Side-chain recognition between an antibody Fv and a LuxR-related regulator

The target was a LuxR C-terminal-related transcriptional regulator from Kitasatospora: MTAVDDALGDLRTSASRIGSLSDRQEEVLHLLVLDLSNQQVADHLGITERTVKAHVAALMDRLGVHSRLRLAMVALYHRMTTVPADNGHDANDRLDS

The starting binder was an antibody Fv: VH: QVQLVQSGAEVKKPGSSVKVSCKASGGSSSNSILSWVRQAPGQGLEWMGWIARGVGLTNYAQKFQGRVIITADESSNTAYMELNSLKSEDTAVYYCAKLELLKDSSGKPSVAFALDIWGQGTMVTVSS VL: DIVLTQTPLSLPVSLGDQASISCRSSQSVRYSKGNTDLHWYLQKPGQSPKLLIYKVSNRASGVPDRFSGSGSGTDFTLKISRVEAEDLGVYFCSQETYSFISTFGAGTKLELK

Modelled complex:
Amino acid sequence: MTAVDDALGDLRTSASRIGSLSDRQEEVLHLLVLDLSNQQVADHLGITERTVKAHVAALMDRLGVHSRLRLAMVALYHRMTTVPADNGHDANDRLDS
Amino acid sequence: QVQLVQSGAEVKKPGSSVKVSCKASGGSSSNSILSWVRQAPGQGLEWMGWIARGVGLTNYAQKFQGRVIITADESSNTAYMELNSLKSEDTAVYYCAKLELLKDSSGKPSVAFALDIWGQGTMVTVSS
Amino acid sequence: DIVLTQTPLSLPVSLGDQASISCRSSQSVRYSKGNTDLHWYLQKPGQSPKLLIYKVSNRASGVPDRFSGSGSGTDFTLKISRVEAEDLGVYFCSQETYSFISTFGAGTKLELK
């Protein structure tokens, strides 16, 4: 029971850190909800695969996770539990612009 | 190239359950968000929920919470939507649709999420 | 809880007419610097919906340039410059929320007079 509670707490903690990401890191993170390859992310963002790898590594470090599957889980959890701001508060990515 | 092929039409009695399958073929993605959308005869489209395959997370419309169960079998590349306690108003065509990442056709870098690949639909008729 | 209101619900036309379909969203929800994803679908009789326009104004693959989308905030428009027989059917606007909830308008039936 304690290990399960810690895992859930870790997921919430990781998701709470999304607001501290740079705009580019947040863009990369939200593409990972589809578990795209680094090349697919690079193609969509118009950047190099090497740059995507660097972003993914930074995301794992900043969000405290150790796999791309966990990054996808954190991103999806955040999207499922977050009510986007209506008053100009920037809480989401730039993919829609 | 990716295709979504759904199970065949079903006739059900009120109070029973239906389980519709949706198999992805012609592609290699094991990771996707697969939505279920229904359409009653002569009516519009109604989102029921989605599953994030690979991750295993689901999100259900409040209207169907407690009656719908969306699952996936990764080994067969097949997703399922089960609707319980069927009523006559559940008579509809049920679609699975895959959320896709689309590039901006105007030449600017852009990303859009849209339901771009749809199954052929499964007619479910609920009658006594 | 976004509601999309389409007008008109039925649009009788002659071939070659210009057609215009409106979609109004009950909310304007901003993620960072843009609107939520608003899309248009065409459903022909007996067929699945087909994506026509995505993110307000981008034509999907294979969609002719007589189709155009525009709008911002809560008000969006699909225009067909010259209606052809293959354009007949029901048009739906759709919006994907941040949680990937798909919301659909009630539809506009484009039909011959």

The site was largely helical. Target Leu31, Val33 and Leu34 formed one hydrophobic patch, with Asp35 and His44 nearby, and Leu69, Ala72, Met73, Leu76 and Met80 formed another. CDR-H1 and CDR-H3 covered the first, CDR-H2 lay against the second, and VL met the stretch from His78 to Pro84.

Below, binder residues carry the prefix VH or VL and are numbered sequentially along each chain; residues without a prefix belong to the target. All structures and binding effects described here were computed, and none was measured. Each trial modified the current lead, initially the starting Fv.

1. VH V111I, VL K55D and VL S99E were tried together. VH Val111 had rested against Leu31, VL Ser99 had hydrogen-bonded to the Arg79 backbone, and VL Lys55 had no lasting contact. As far as binding the target went, the set was predicted to be detrimental. No reliable bound arrangement emerged, so the contacts could not identify the cause.

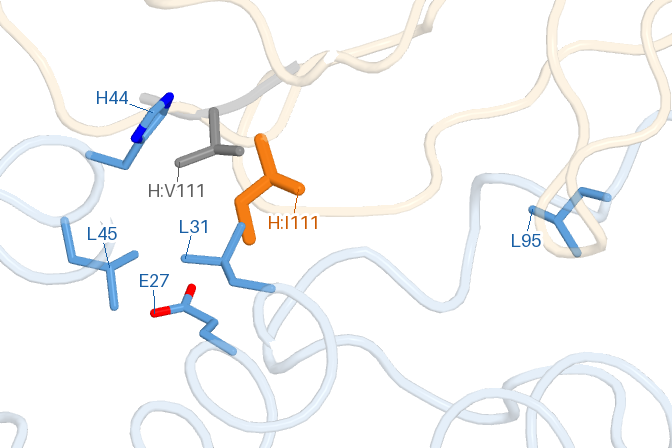
VH V111I is shown near Glu27, Leu31 and His44, with the old side chain gray, the new one orange and target residues blue. These views use one predicted model apiece and draw its polar contacts as dashes; some don't hold up in repeat predictions, and the text doesn't count them.

2. VL N35K changed a residue with no stable contact, and VL S99Y replaced the serine bonded to the Arg79 backbone. When the pair was introduced into the current lead, predicted binding declined sharply. The Fv could not be placed with confidence. A tyrosine ring may have been too large so near the target backbone, although it was not tested alone.

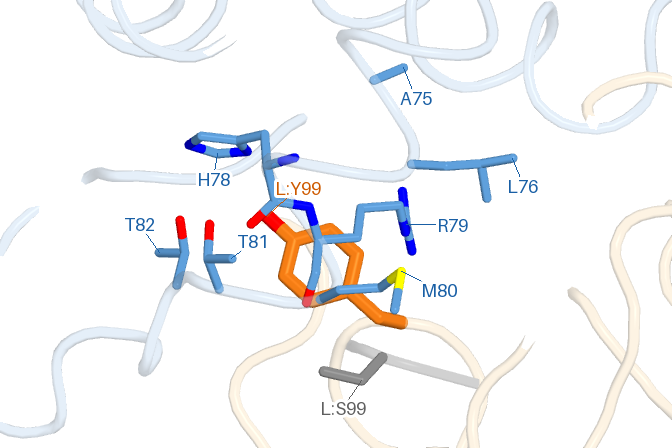
VL S99Y is shown near His78, Arg79 and Met80, with the variant laid onto the earlier design's pose.

3. VH I33V shortened a side chain lying against Leu34, while VL D37K reversed a charge with no steady target partner. With both applied, binding was expected to be greatly reduced. The complex was poorly defined, leaving weaker cover of Leu34 and the charge reversal as possible causes.

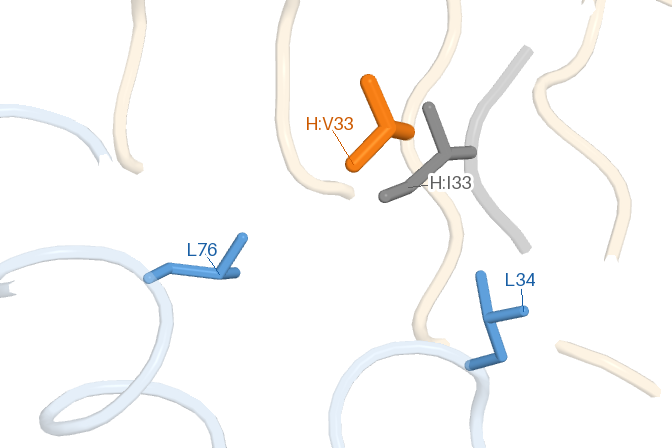
VH I33V is shown with target Leu34 and Leu76.

4. VH N31R and VH F113V were combined with VL S32K. Both VH residues had touched Leu34, the asparagine also meeting Asp35, whereas the serine had no regular partner. For target binding, the combination was predicted to be roughly neutral. In a shifted pose, VH Arg31 formed a salt bridge with Asp35, and VL Lys32 paired with Asp23 and Glu26. These gains may have been offset because VH Arg31 approached the like-charged Arg68 and VH Val113 scarcely reached Leu34.

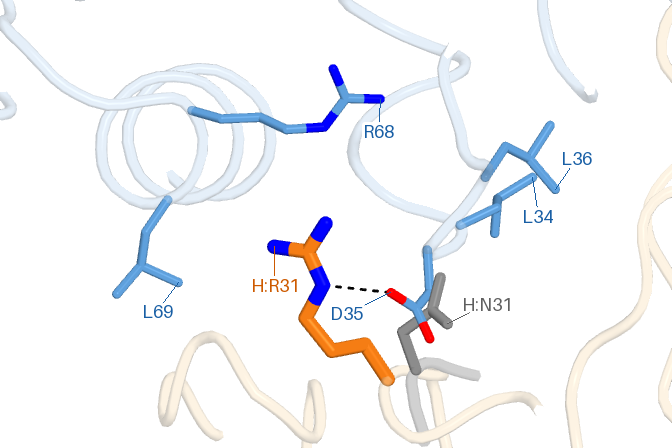
VH N31R is shown with Leu34, Asp35 and Arg68.

5. VH V55S was accompanied by VL S32K, K33N and D37F. Only the valine had made steady contacts, with Met73 and Leu76. When these entered the current lead, computed binding declined. No dependable pose was obtained, but a small polar serine would plausibly suit that hydrophobic patch poorly.

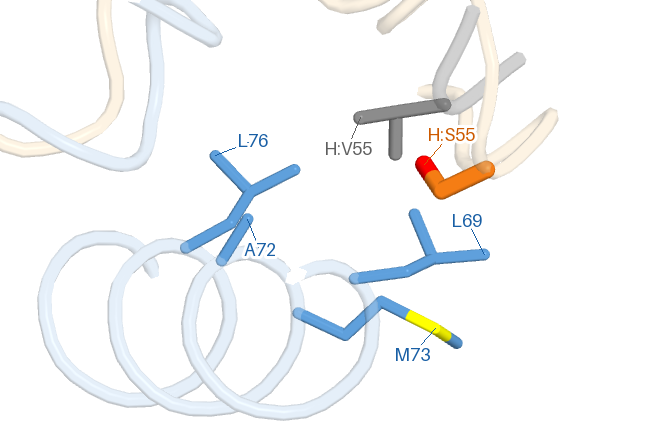
VH V55S is shown with Leu69, Ala72, Met73 and Leu76.

6. VH L57M replaced a leucine lying on Leu76 and Met80, and VH V111I enlarged the valine beside Leu31. With the pair applied, binding was predicted to be enhanced, and the variant became the current lead. The Fv shifted, placing VH Met57 against Met73, Leu76 and Tyr77, and VH Ile111 against Glu27. VH Val55 also reached Leu69, VH Asn59 met Met80, and VL Lys33 formed a salt bridge with Glu26. Flexible methionine may have followed the helix surface better than branched leucine, though either substitution could have contributed.

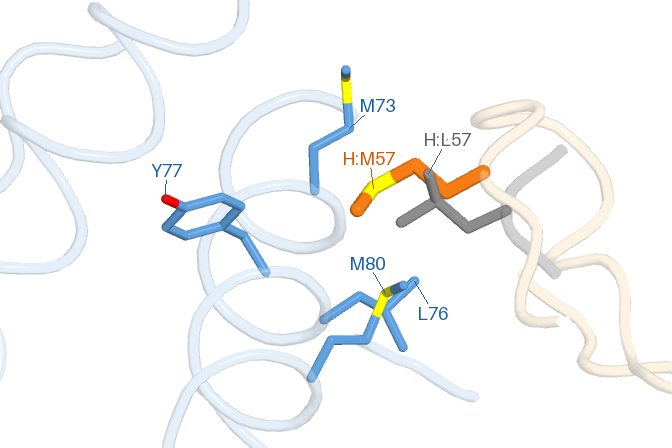
VH L57M is shown with Met73, Leu76, Tyr77 and Met80.

7. VH I111L, VL Y31S and VL S99Y altered residues that had, respectively, contacted Glu27, rested on Pro84, and grazed Arg79 and Met80. As far as binding went, the set was predicted to be strongly detrimental. No convincing complex resulted. This second setback involving VL Tyr99 suggested limited room there, although removing the ring from Pro84 could also have mattered.

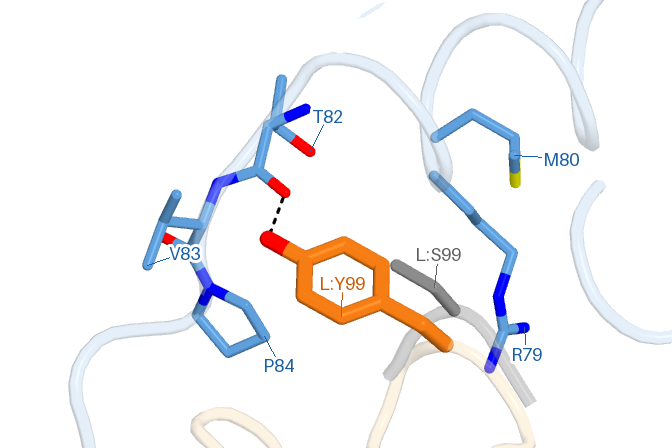
VL S99Y is shown with Arg79, Met80, Thr82 and Pro84.

8. VH S29F and S30G replaced two CDR-H1 serines without persistent contacts. When they were introduced, predicted binding held about steady, and the current lead was retained. The pose moved, but both new residues only brushed Asp35, suggesting that these positions were peripheral.

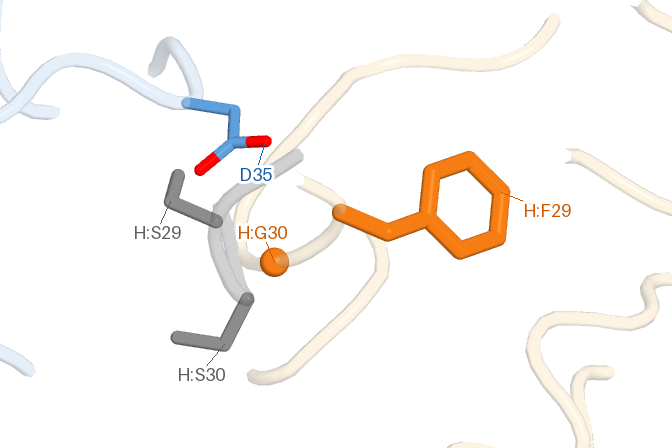
VH S29F and S30G are shown near Asp35, with the old binder laid onto the new pose.

9. VH V55N, T58A and I111V were joined by VL Y98F. VH Val55 had covered Leu69, Met73 and Leu76, VH Thr58 had grazed Met80, and VH Ile111 had met Glu27. VL Tyr98 had lain against His78, Arg79 and Thr82, with a hydrogen bond to His78 and a backbone hydrogen bond to Arg79. With all four applied, modelled binding was greatly reduced. The bound geometry was uncertain. Plausible costs included a polar amide on the hydrophobic patch and loss of the tyrosine hydroxyl.

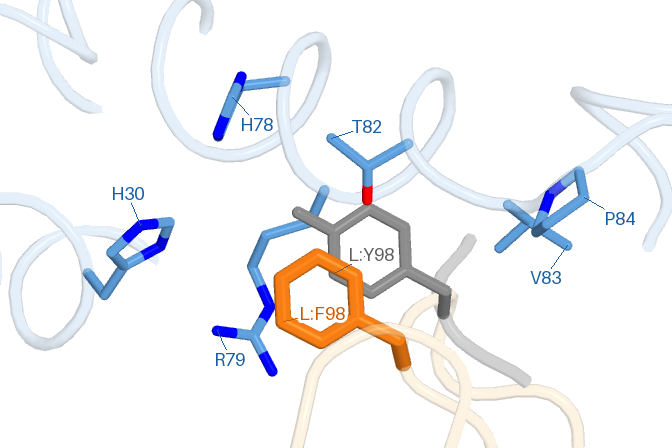
VL Y98F is shown with His30, His78, Arg79 and Thr82.

10. VH S29V, S32G and L101P were tried with VL Y31D. VH Ser29 had no steady partner, VH Ser32 had grazed Leu34, VH Leu101 had contacted Leu31 and His44, and VL Tyr31 had rested on Pro84. In terms of binding, the set was predicted to be detrimental. In the altered pose, VH Gly32 made a backbone-to-backbone hydrogen bond with Leu34, which VH Pro101 also reached. However, VL Asp31 met Thr82 instead of Pro84, VH Met57 left Met73, and VH Ser110 lost its backbone hydrogen bond to His44. These losses may have outweighed the gains.

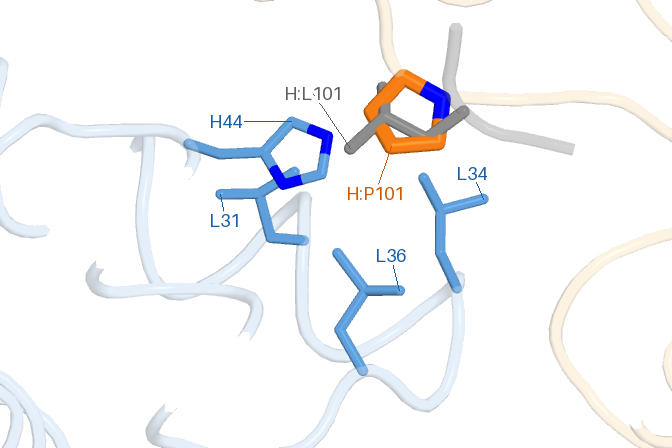
VH L101P is shown with Leu31, Leu34, Leu36 and His44.

11. VH S32A, VH K103V and VL K33N changed, respectively, a light contact with Leu34, a side chain lying along His44, and the salt-bridge partner of Glu26. When they were introduced, computed binding declined. The Fv shifted, the salt bridge disappeared, VH Val103 hardly reached His44, and VH Ser110 again lost its bond to that histidine. A new hydrogen bond from VL Arg30 to Asn87 apparently did not compensate.

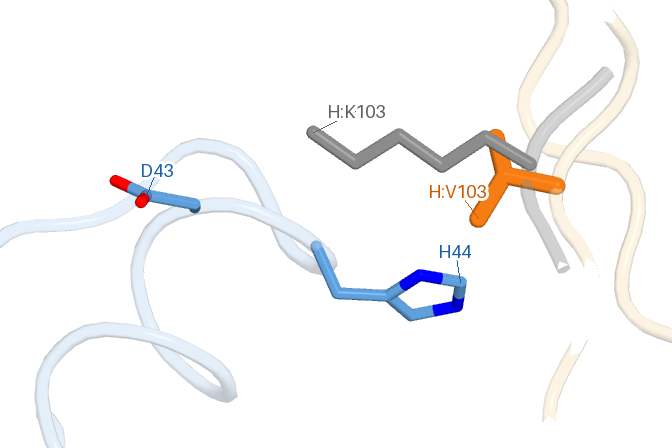
VH K103V is shown with Asp43 and His44.

12. VH S32G, G54F, L101P and S110R were combined. VH Ser32 and VH Gly54 had only skimmed Leu34 and Leu69, respectively; VH Leu101 had contacted Leu31 and His44, and VH Ser110 had made a backbone hydrogen bond to His44. With these applied, binding was expected to be enhanced, and the variant became the current lead. In the shifted complex, VH Phe54 lay against Asp35, Leu69 and Ala72, VH Pro101 added Leu34 to the leucine's contacts, and VH Arg110 merely brushed Glu27. The phenyl ring plausibly filled space that glycine had left empty. VH S32G and L101P had also appeared in trial 10, so the accompanying substitutions seemed to matter.

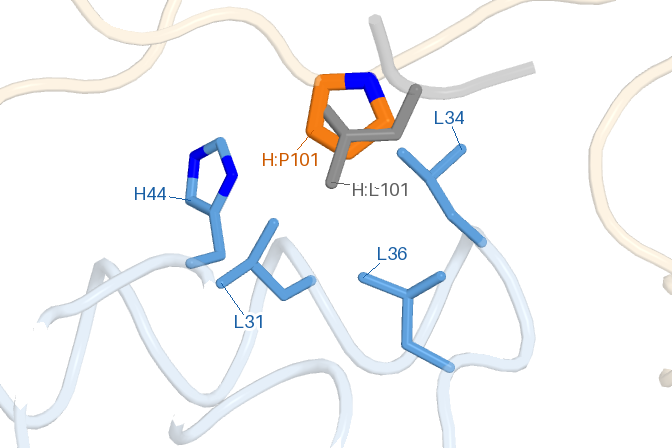
VH L101P is shown beside Leu31, Leu34, Leu36 and His44.

13. VH I33V, P101G and F113G trimmed three side chains on Leu34, the proline having also touched Leu31 and His44. VL Q27R changed a marginal contact with Asp86. As far as binding went, the set was predicted to be severely detrimental. The pose moved, and of the four new residues only VH Gly101 retained even a faint contact, with Leu34. Dismantling the hydrophobic enclosure around that leucine was the likeliest cause.

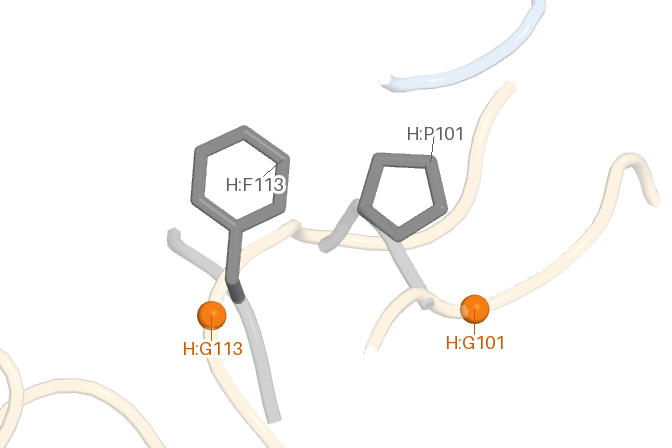
VH P101G and F113G are shown with the old binder laid onto the new pose and no target residue close enough to draw.

14. VH G32S and F54L were tried with VL S32D and Y98K. VH Gly32 had skimmed Val33 through Asp35, VH Phe54 had covered Asp35, Leu69 and Ala72, VL Ser32 had grazed Glu26, and VL Tyr98 had engaged His78, Arg79 and Thr82. When these entered the current lead, predicted binding fell steeply. In a changed pose, VH Leu54 kept only Leu69, and VL Asp32 sat near the like-charged Glu26. VL Lys98 kept the backbone hydrogen bond to Arg79 and met Pro84, but lost His78. Reduced aromatic packing and charge repulsion may both have contributed.

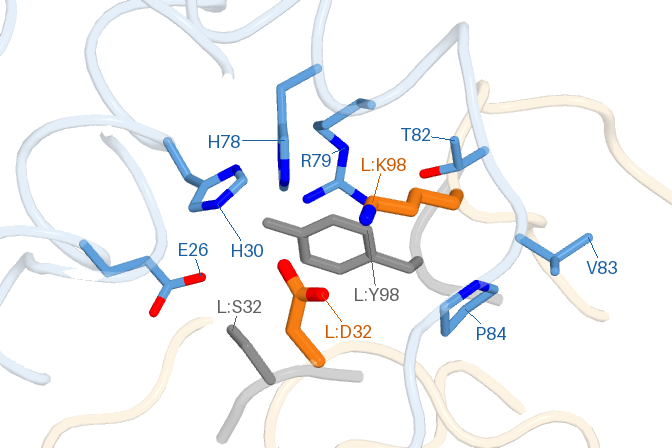
VL Y98K and S32D are shown with Glu26, His78, Arg79 and Pro84.

15. VL T97S changed a residue without stable contacts, and VL F100L replaced a ring lying against Val33, Leu76 and Arg79. With both applied, modelled binding was approximately maintained, and the current lead stood. VL Leu100 only grazed Val33 and Arg79, but new contacts of VH Pro109 with Leu45 and VH Ile111 with Glu27 may have compensated.

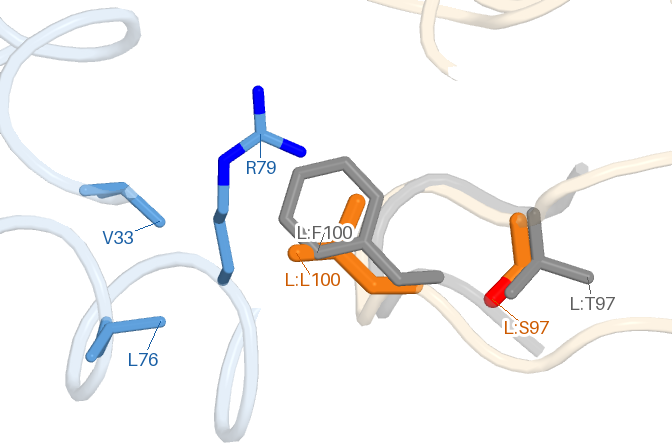
VL F100L and T97S are shown with Val33, Leu76 and Arg79.

16. VH L34I and R53A altered residues with no steady target contact, while VH K103R replaced a lysine that lay on His44 and hydrogen-bonded to its backbone. For target binding, the set was predicted to be beneficial, and it was carried into the current lead. VH Arg103 only skimmed Asp43 through Gly46, VH Leu99 gained contact with target Leu34, and VH Asn31 no longer lay against Asp35. These contacts did not clearly explain the gain, which may have reflected subtle loop adjustments.

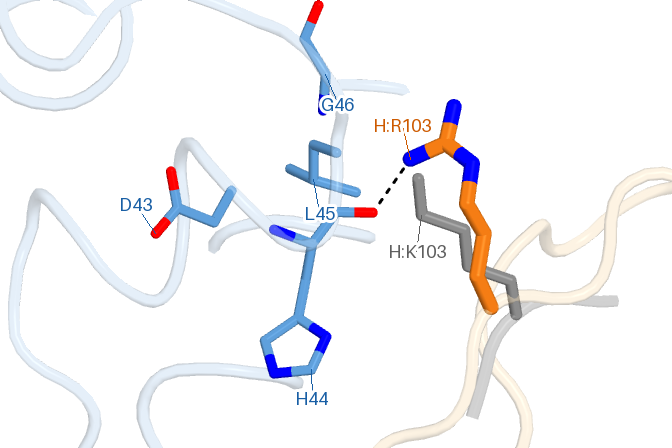
VH K103R is shown with Asp43, His44, Leu45 and Gly46.

17. VH F54Y, L99I and R103T were combined with VL V29I. VH Phe54 had covered Val33, Asp35 and Ala72, VH Leu99 had met Leu34, VH Arg103 had skimmed the His44 region, and VL Val29 had no regular partner. When they were introduced, computed binding held roughly steady, leaving the current lead unchanged. After a shift, VH Tyr54 lay against Asp35, Leu69 and Ala72, while VH Ile99 and VH Thr103 made only slight contact. Either aromatic ring therefore seemed acceptable at VH position 54.

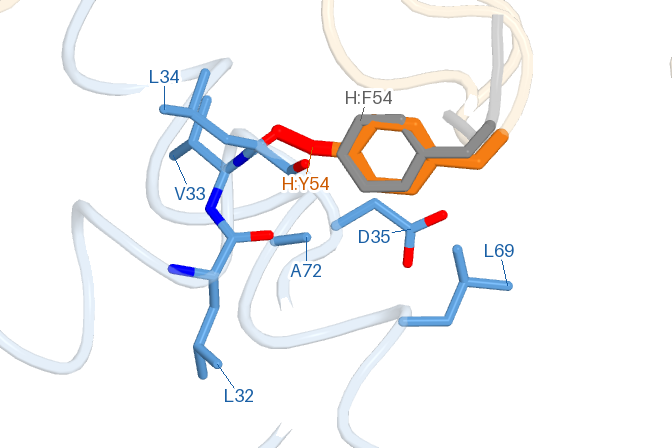
VH F54Y is shown with Val33, Asp35, Leu69 and Ala72.

18. VH S30G and L102F were tried with VL R30L and F100L. VH Ser30 had grazed Asp35, VH Leu102 had no lasting contact, VL Arg30 had brushed Ala85, and VL Phe100 had covered Val33, Leu76 and Arg79. With these applied, binding was predicted to be greatly reduced. VL Leu100 kept only Arg79, VH Ile33 and VH Leu99 lost Leu34, and VL Tyr31 moved from Pro84 to Arg79. A new salt bridge between VL Asp37 and Arg79 apparently could not repay these losses. Since VH S30G and VL F100L had appeared in neutral variants, the other substitutions, or the combination, may have been responsible.

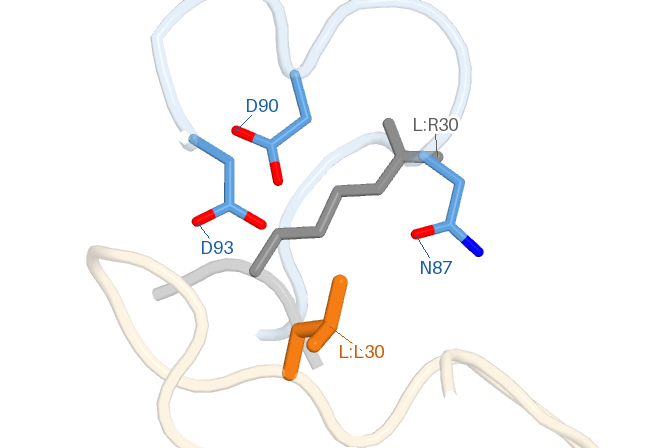
VL R30L is shown near Asn87, Asp90 and Asp93, with the old binder laid onto the new pose.

The best design overall came from trial 16: VH: QVQLVQSGAEVKKPGSSVKVSCKASGGSSSNGIISWVRQAPGQGLEWMGWIAAFVGMTNYAQKFQGRVIITADESSNTAYMELNSLKSEDTAVYYCAKLEPLRDSSGKPRIAFALDIWGQGTMVTVSS VL: DIVLTQTPLSLPVSLGDQASISCRSSQSVRYSKGNTDLHWYLQKPGQSPKLLIYKVSNRASGVPDRFSGSGSGTDFTLKISRVEAEDLGVYFCSQETYSFISTFGAGTKLELK

It carried VH S32G, L34I, R53A, G54F, L57M, L101P, K103R, S110R and V111I, with VL unchanged. Its interface was modelled with confidence, and it was predicted to bind far better than the starting Fv.

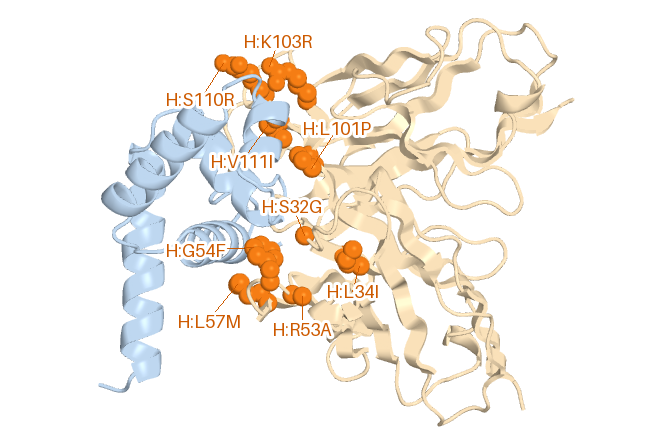
The final complex is shown with the target pale blue, the binder pale orange and side chains differing from the start as orange spheres.

The predictions favored broad hydrophobic cover of both patches, although no substitution was tested alone. Target Leu34 was enclosed by VH Ile33, VH Leu99, VH Pro101 and VH Phe113, with VH Ile111 on Leu31. The surface from Leu69 to Met80 suited an aromatic ring at VH 54, a compact nonpolar residue at VH 55 and methionine at VH 57, supported by VH Trp50 and VH Asn59. The favored light chain kept VL Tyr98 for packing and hydrogen bonding at His78, VL Tyr31 on Pro84, a hydrophobic residue at VL 100, and VL Lys33 near the acidic Asp23 and Glu26. The predictions disfavored variants that stripped several side chains from around Leu34, made VH 55 polar, put glutamate or tyrosine at VL 99, replaced either of those VL tyrosines, or brought an acid close to Glu26. Added salt bridges brought no predicted gain when packing on Leu34 was lost alongside them.